# Fitting a minibinder to a patch of loops and charges

How does a small helical protein hold on to a surface made largely of loops, where a few nonpolar side chains lie among charged groups and backbone atoms? Covering nonpolar surface pays, but burying a polar group without a partner costs energy. That is the problem at this site on 4-hydroxythreonine-4-phosphate dehydrogenase from a Candidatus Bathyarchaeota archaeon. All structures and binding effects here are computed; none is measured.

Target sequence: MVNSKLIFMLTHHDRTISNAFEIFEKIKDTGVQNVGFKDVGLPFESLKRLADMINREGLNSFIEVVSETEESCITAVKQALKMNVRNIIGVKSEYAEKAFRIIGSAAKFYPYVGRVIGIPEVLEGSVEEMIEEARKFEKMGVSGINLLAYRYTGDPEELMKQVIKAVNIDVIVAGSIDRFERIKKVIESGASLYTIGGAIFERKFVPGGSIADQIKAILEFERDNDVVW

Starting binder, 78 residues: HGFDAEAEIARMQRADRSELKRFAGRAVSRGVQLSDDDPELFELAFAAFDVMFSSDDVEELKRLLERLLRRIDEVLRR

Computed backbone of the complex, before any changes:
Amino acid sequence: MVNSKLIFMLTHHDRTISNAFEIFEKIKDTGVQNVGFKDVGLPFESLKRLADMINREGLNSFIEVVSETEESCITAVKQALKMNVRNIIGVKSEYAEKAFRIIGSAAKFYPYVGRVIGIPEVLEGSVEEMIEEARKFEKMGVSGINLLAYRYTGDPEELMKQVIKAVNIDVIVAGSIDRFERIKKVIESGASLYTIGGAIFERKFVPGGSIADQIKAILEFERDNDVVW
Amino acid sequence: HGFDAEAEIARMQRADRSELKRFAGRAVSRGVQLSDDDPELFELAFAAFDVMFSSDDVEELKRLLERLLRRIDEVLRR
């Protein structure tokens, strides 16, 4: 099987959905390889159980840490390690160094670059500042970075092009990838993975189709746009 | 509370495209924070959020932001 770049996020309106367990059971056999959720929307015990379900299916588990304060962010990182998730994405860039000291090699870590503000999240900052930050994190030894390209207040496609070109570590593109044209741009930019949550729950890929239908259509689109198949 | 919807709307009208997106993000985030017991505010905030990042329709975004800011003002005056 060819590796998929999609990370299906069990999130809507930037929160983990209340029926995440039911939805996971309906989509786990779609061919999806990467499944994630956010540190908000469900209590810790439920998120831990969700991570265990994802891992037991042999899928690659992700948590996106969206907490805004240093204290809440570091707490979420420590909790993520207790959940046994394989990947921690997000974490405001100003807390990334402290978070990485806690994470070490226990999970793959993909901090945000740029100024990520609010919930729902908006990305600010200059392209040059984000390149500097991405290179700093590369030198630190993180697994990659998390880039909110379509949440950027500037040009998202130029941002993707410049940041991805500037580093050799993986880049996960997240946020507002809400149509096939954007998936194509993300693939063409050289992103390692990308996240989709809300647009799947809103049926933007297969109008009238099930959640599983959305995921299958995206996976088929990936195969059609990856000629090395 | 210090919030004045009409002052914010006036400031929005002077914003360039990048300033408008930053402004919109802050207004949407504020609306979401206040929306627990206000379904209209929740709806306006996420409608504006969708237009902000899914469309280049600046005028539709501004119309939604006016409604959002006025609803925020109403909620804060309760």

The binder faces the target with helices 2 and 3. Each design is made from the best one so far, called the template, and compared with it. Edits always refer to binder residues.

## Helix 2 and the contact with target H13

What do S18D and F42L do? S18 grazes target T153, while F42 rests against target H13.

Result: predicted binding is reduced. D18 only brushes target T153 and G154, and L42 has no lasting contact. Losing the ring against H13 is a plausible cause, though the new charge may also matter.

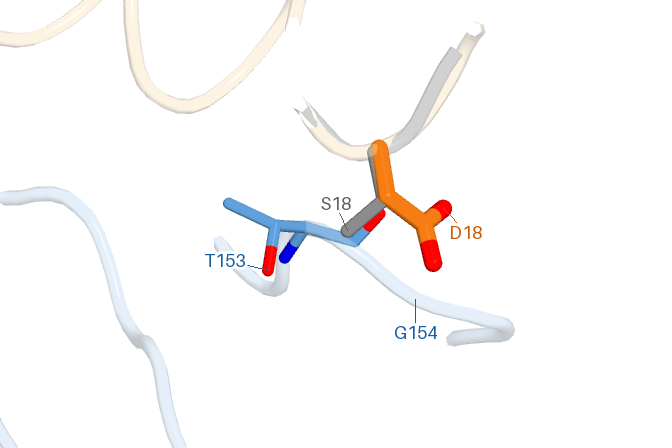
S18D beside target T153 and G154, with the old side chain gray, the new one orange and target residues blue. Throughout, dashed lines are the polar contacts of just the one model drawn; the description keeps to bonds found in a majority of the models.

How about R26M with S29P? R26 forms a salt bridge with target E124, near the like-charged target R115. S29 lightly touches target G118 and I119.

Result: predicted binding is greatly reduced, and the binder cannot be placed reliably. Methionine cannot form the salt bridge, and proline tends to disrupt helices, so either could be responsible.

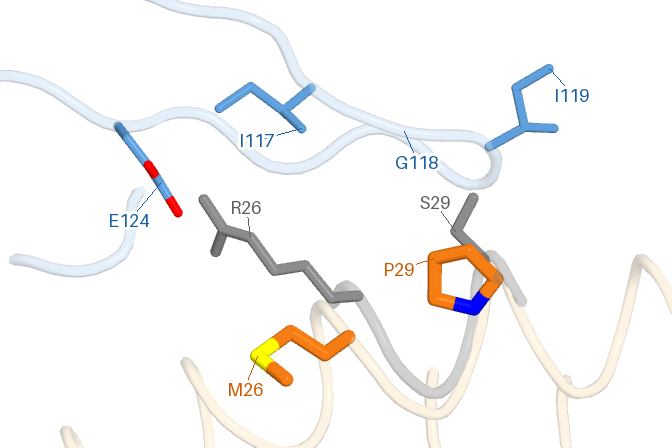
R26M and S29P with target I117, G118, I119 and E124.

What if R26N is paired with V32A? This changes the partner of target E124 along with a valine that skims target I119 and P120.

Result: a large reduction in predicted binding, again without a trustworthy arrangement. Asparagine is short and uncharged, and alanine offers less nonpolar surface than valine; both losses may count.

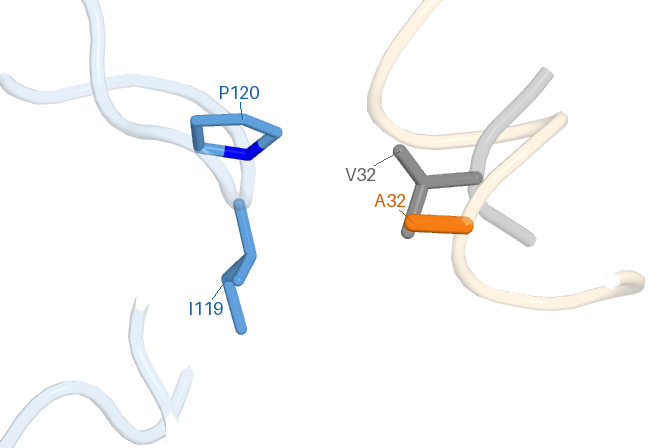
V32A beside target I119 and P120.

What happens with V32L and F42D? V32 sits at the edge of target I119 and P120, and F42 covers target H13.

Result: predicted binding is sharply reduced, and no convincing complex emerges. Aspartate puts a small, water-seeking charge where a ring was, which may be costly, but the bulkier leucine is also suspect.

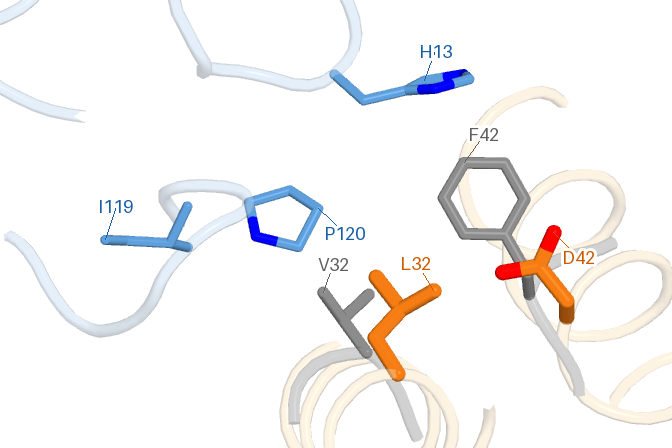
V32L and F42D with target H13, I119 and P120.

## Helix 3 and the rim of the site

Do S18G and S54L make a difference? S18 has slight contact with target T153, and S54 hydrogen-bonds to target D178.

Result: predicted binding is essentially unchanged, so the template stays. G18 still grazes T153, while L54 lies against target S176 and D178. The serine's hydrogen bond appears dispensable, or the new packing offsets its loss.

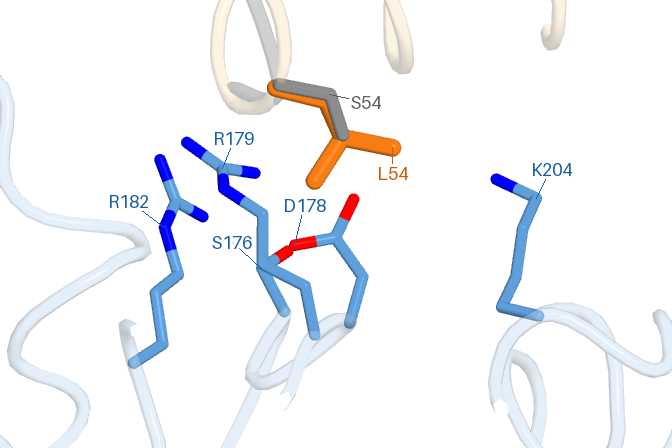
S54L among target S176, D178, R179, R182 and K204.

What about F46M and F49N? Both phenylalanines lean on target P120, with F46 also meeting target H13 and F49 meeting target R151.

Result: this pair reduces predicted binding. M46 keeps the same partners, and N49 touches P120 and hydrogen-bonds to R151. Broad aromatic faces probably cover proline and the arginine side chain better than these replacements do.

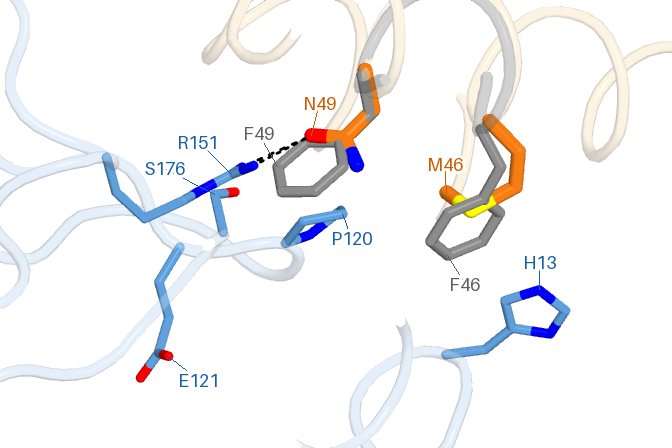
F49N and F46M with target H13, P120, E121, R151 and S176.

## Around the target's proline loop

How does S29G with F42I fare? S29 brushes target G118 and I119, while F42 lies on target H13.

Result: predicted binding is heavily reduced. G29 just reaches I119, and I42 makes no steady contact. Like leucine, isoleucine does not reproduce the ring's packing, and glycine may also loosen helix 2.

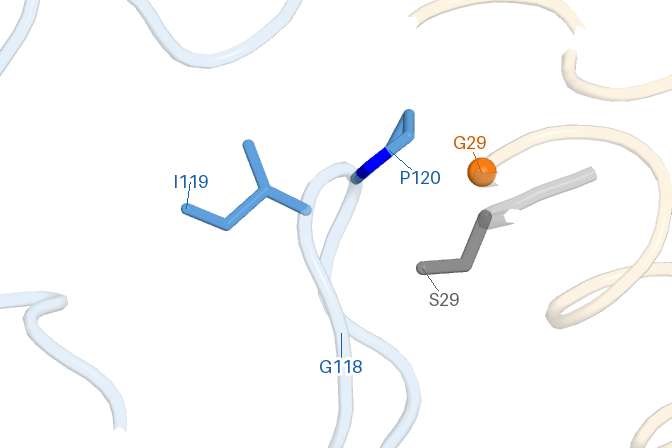
S29G beside target G118, I119 and P120.

What comes of R26H and F42L? The original residues supply the salt bridge to target E124 and the packing on target H13.

Result: predicted binding is reduced here too. H26 scarcely reaches E124, and L42 again loses touch with the target. Histidine is shorter than arginine and mostly neutral, so it is probably a poor partner for this glutamate, though its effect is not isolated.

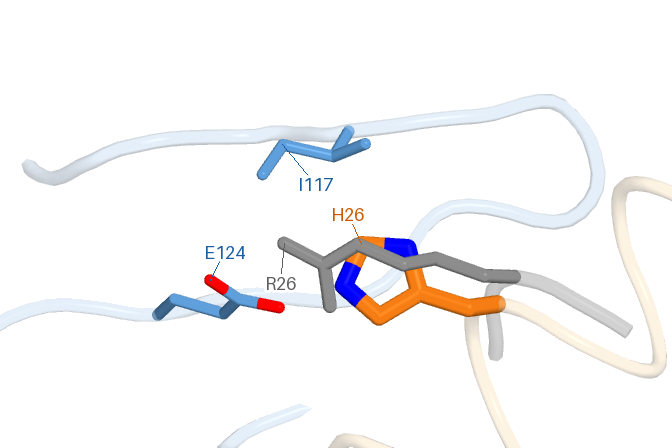
R26H with target I117 and E124.

What do S29T and F42Y bring? S29 sits lightly against target G118 and I119, and F42 against target H13.

Result: predicted binding is about the same, and neither edit is kept. T29 also grazes target P120. Y42 preserves the packing on H13 and adds a hydrogen bond to it. Among the replacements at 42, only this aromatic one holds the contact, suggesting that the ring matters.

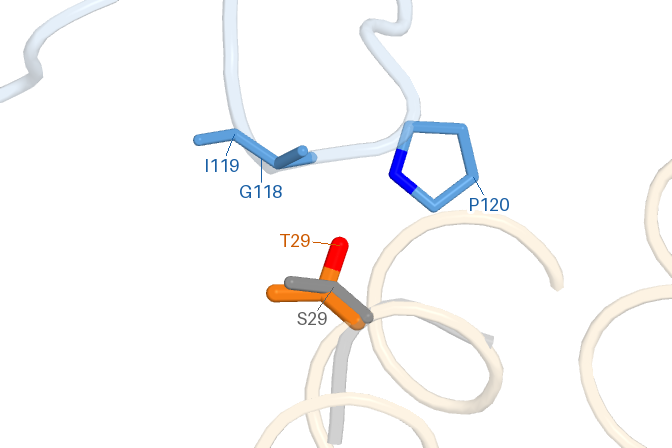
S29T with target G118, I119 and P120.

And S18T together with V32L? Both old residues are marginal contacts, S18 with target T153 and V32 with target I119 and P120.

Result: predicted binding is much reduced. T18 still only skims T153, while L32 now packs against P120. The contacts do not explain the drop. Leucine might disturb the binder's own packing, since both designs containing it fare badly.

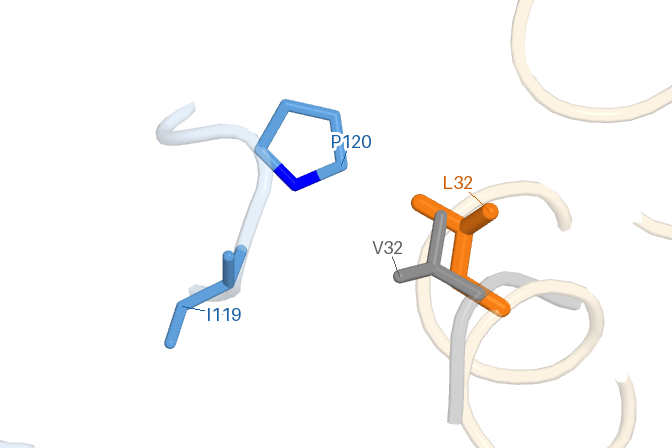
V32L beside target I119 and P120.

## The aromatic face of helix 3

What follows from F46N and F53Y? F46 covers target H13 and P120. F53 packs against target V122 and R151, and its backbone hydrogen-bonds to target R182.

Result: predicted binding is drastically reduced, leaving the binder's position uncertain. Asparagine gives up a large nonpolar surface, while tyrosine adds a hydroxyl that may lack room or a partner. Either could explain it.

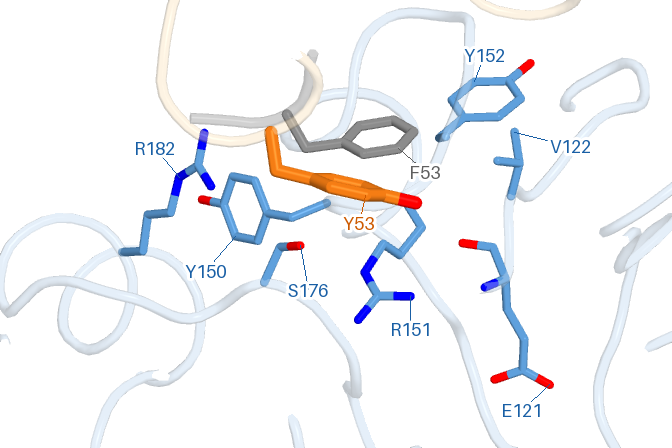
F53Y laid onto the template's pose, with target E121, V122, Y150, R151, Y152, S176 and R182.

How do F46W and S54G compare? F46 lies across target H13 and P120, and S54 hydrogen-bonds to target D178.

Result: predicted binding is improved, and this design becomes the template. W46 keeps both partners, and the backbone of G54 hydrogen-bonds to target R182. The larger ring may cover the loops more fully, and glycine may let the backbone approach the arginine. Neither edit is tested alone.

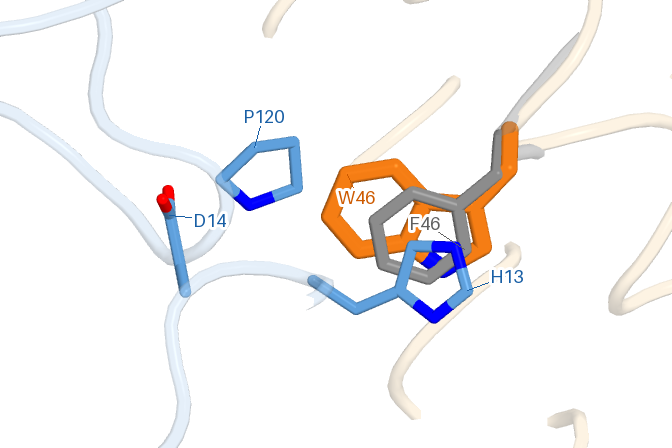
F46W with target H13, D14 and P120.

## The start of helix 2

What is the effect of K21R and R22S? Both original side chains lie along target T153, and R22 also rests on target E124.

Result: relative to the new template, predicted binding is reduced. R21 stays on T153 and hydrogen-bonds to the backbone of target G154, while S22 hydrogen-bonds to E124. However, binder R26 loses its salt bridge to E124. The new bonds apparently fail to repay that loss and the missing packing at 22.

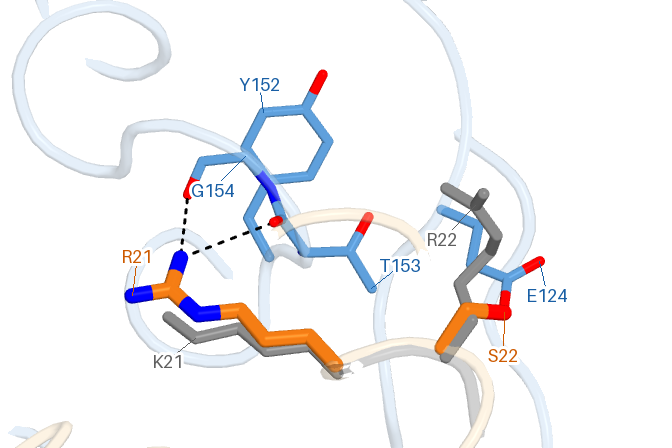
K21R and R22S with target E124, Y152, T153 and G154.

Do A15M and R17K matter? Neither A15, in the loop before helix 2, nor R17 touches the target consistently.

Result: predicted binding is effectively unchanged, and the template stands. The replacements also stay clear of the target, which probably explains the indifference. Elsewhere, binder M52 comes to rest on target V122 without evident benefit.

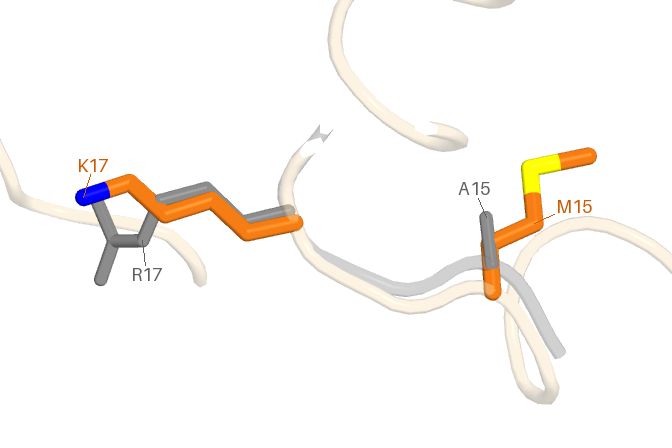
A15M and R17K, with no target residue close enough to be drawn.

## Both helices and their charged neighbors

What happens with W46F and G54D? W46 packs on target H13 and P120, and the backbone of G54 bonds to target R182.

Result: a reduction in predicted binding. F46 retains the same partners. D54 forms salt bridges with target R179, R182 and K204 but sits near the negative target D178. Binder D50 also moves clear of target E202. Repulsion from D178, the cost of stripping water from charges, or the smaller ring may outweigh these apparent gains.

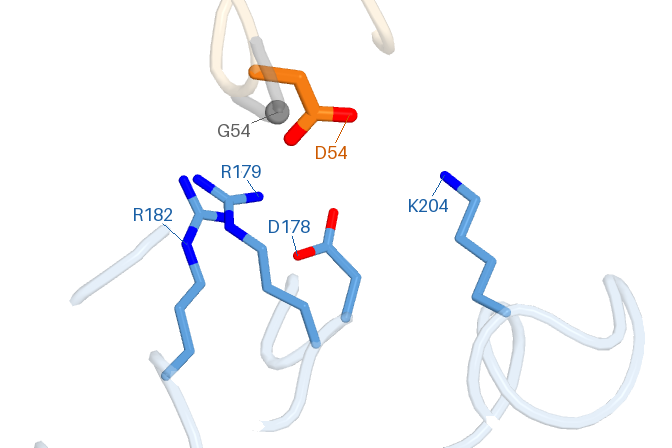
G54D among target D178, R179, R182 and K204.

How do K21Y and R22H fare? K21 contacts target T153, while R22 spans T153 and target E124.

Result: predicted binding is reduced again. Y21 still packs on T153. H22 packs against E124 and hydrogen-bonds to it, but no longer lies on T153. Both replacements at 22 give up that contact and the positive charge, so a long basic side chain may suit it best.

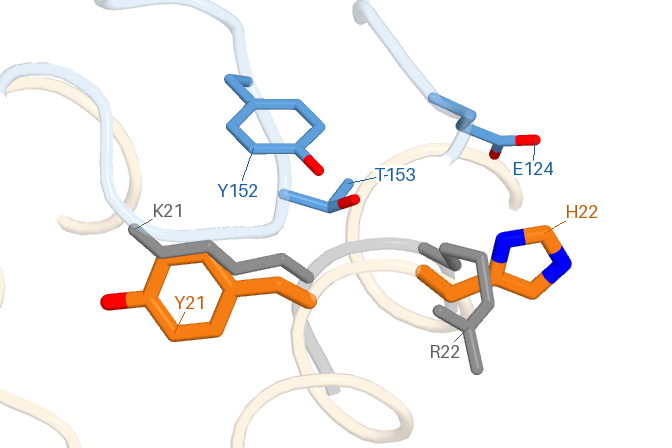
R22H and K21Y with target E124, Y152 and T153.

What about F49M with F53W? F49 touches target P120 and R151. F53 touches target V122 and R151, with a backbone bond to target R182.

Result: predicted binding is strongly reduced. All those contacts survive, and W53 also reaches target Y152, so the contacts offer no clear explanation. Tryptophan may crowd this spot, or methionine may be a poor substitute for a flat ring.

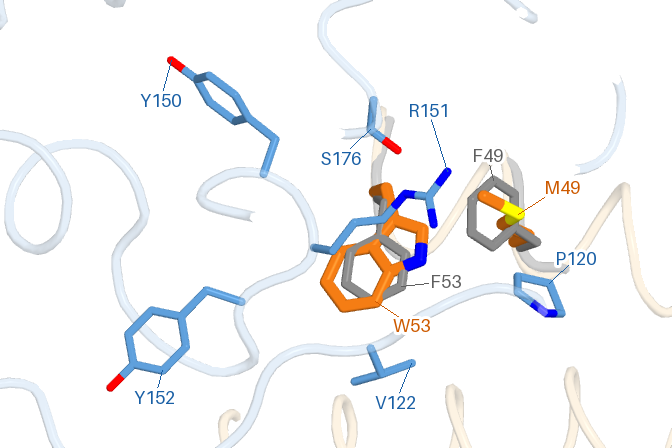
F53W and F49M with target P120, V122, Y150, R151, Y152 and S176.

What do S18T and M52A do? S18 only grazes target T153, and M52 has no steady target contact in the template.

Result: predicted binding is greatly improved, and both edits are kept. T18 packs on T153 and hydrogen-bonds to its backbone, while A52 stays off the target. Binder K21 gains hydrogen bonds to the backbone of target Y152 and G154, and binder F49 now reaches target V122. Trimming the methionine may let the helices settle closer. S18T made no such bond alongside V32L on the earlier template, so its value probably depends on context.

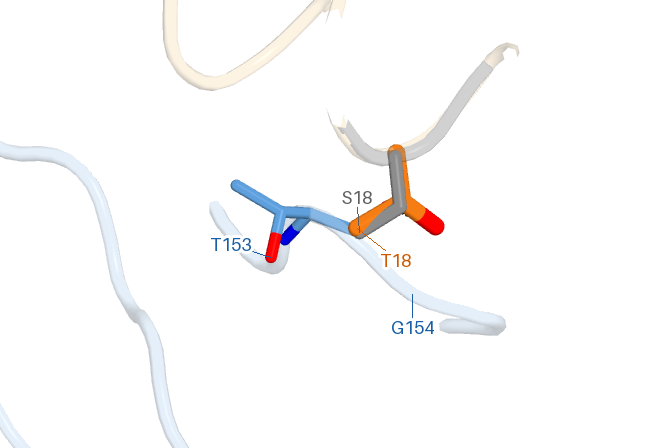
S18T with target T153 and G154.

## What this target wants from a binder

That last design is the best overall. It carries S18T, F46W, M52A and S54G, with a confidently modelled interface and predicted binding much improved over the start.

Final binder: HGFDAEAEIARMQRADRTELKRFAGRAVSRGVQLSDDDPELFELAWAAFDVAFGSDDVEELKRLLERLLRRIDEVLRR

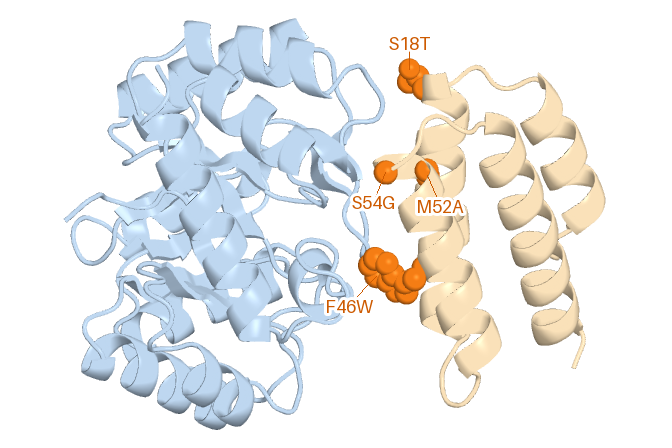
The whole final complex, with the target pale blue, the binder pale orange and side chains that differ from the start as orange spheres.

The predictions favor an aromatic face on helix 3: phenylalanine or tyrosine at 42 against target H13, W46 across target H13, D14 and P120, and F49 and F53 over target V122 and R151. Binder F49 and V28 also cover target P120. Small residues accompany this face, with alanine at 52 and glycine at 54, whose backbone bonds to target R179 in the final model.

On helix 2, they favor T18 and K21 hydrogen-bonding to the backbone of the target's Y152–G154 loop, R22 lying across target T153 and E124, and R26 forming a salt bridge with E124.

They disfavor designs that remove the aromatic rings, enlarge F53, replace R22, R26 or V32, put proline or glycine at 29, or put aspartate at 54. Because edits come in pairs, these preferences are inferences. Extra contacts alone are no guarantee, as several designs gain them while predicted binding falls.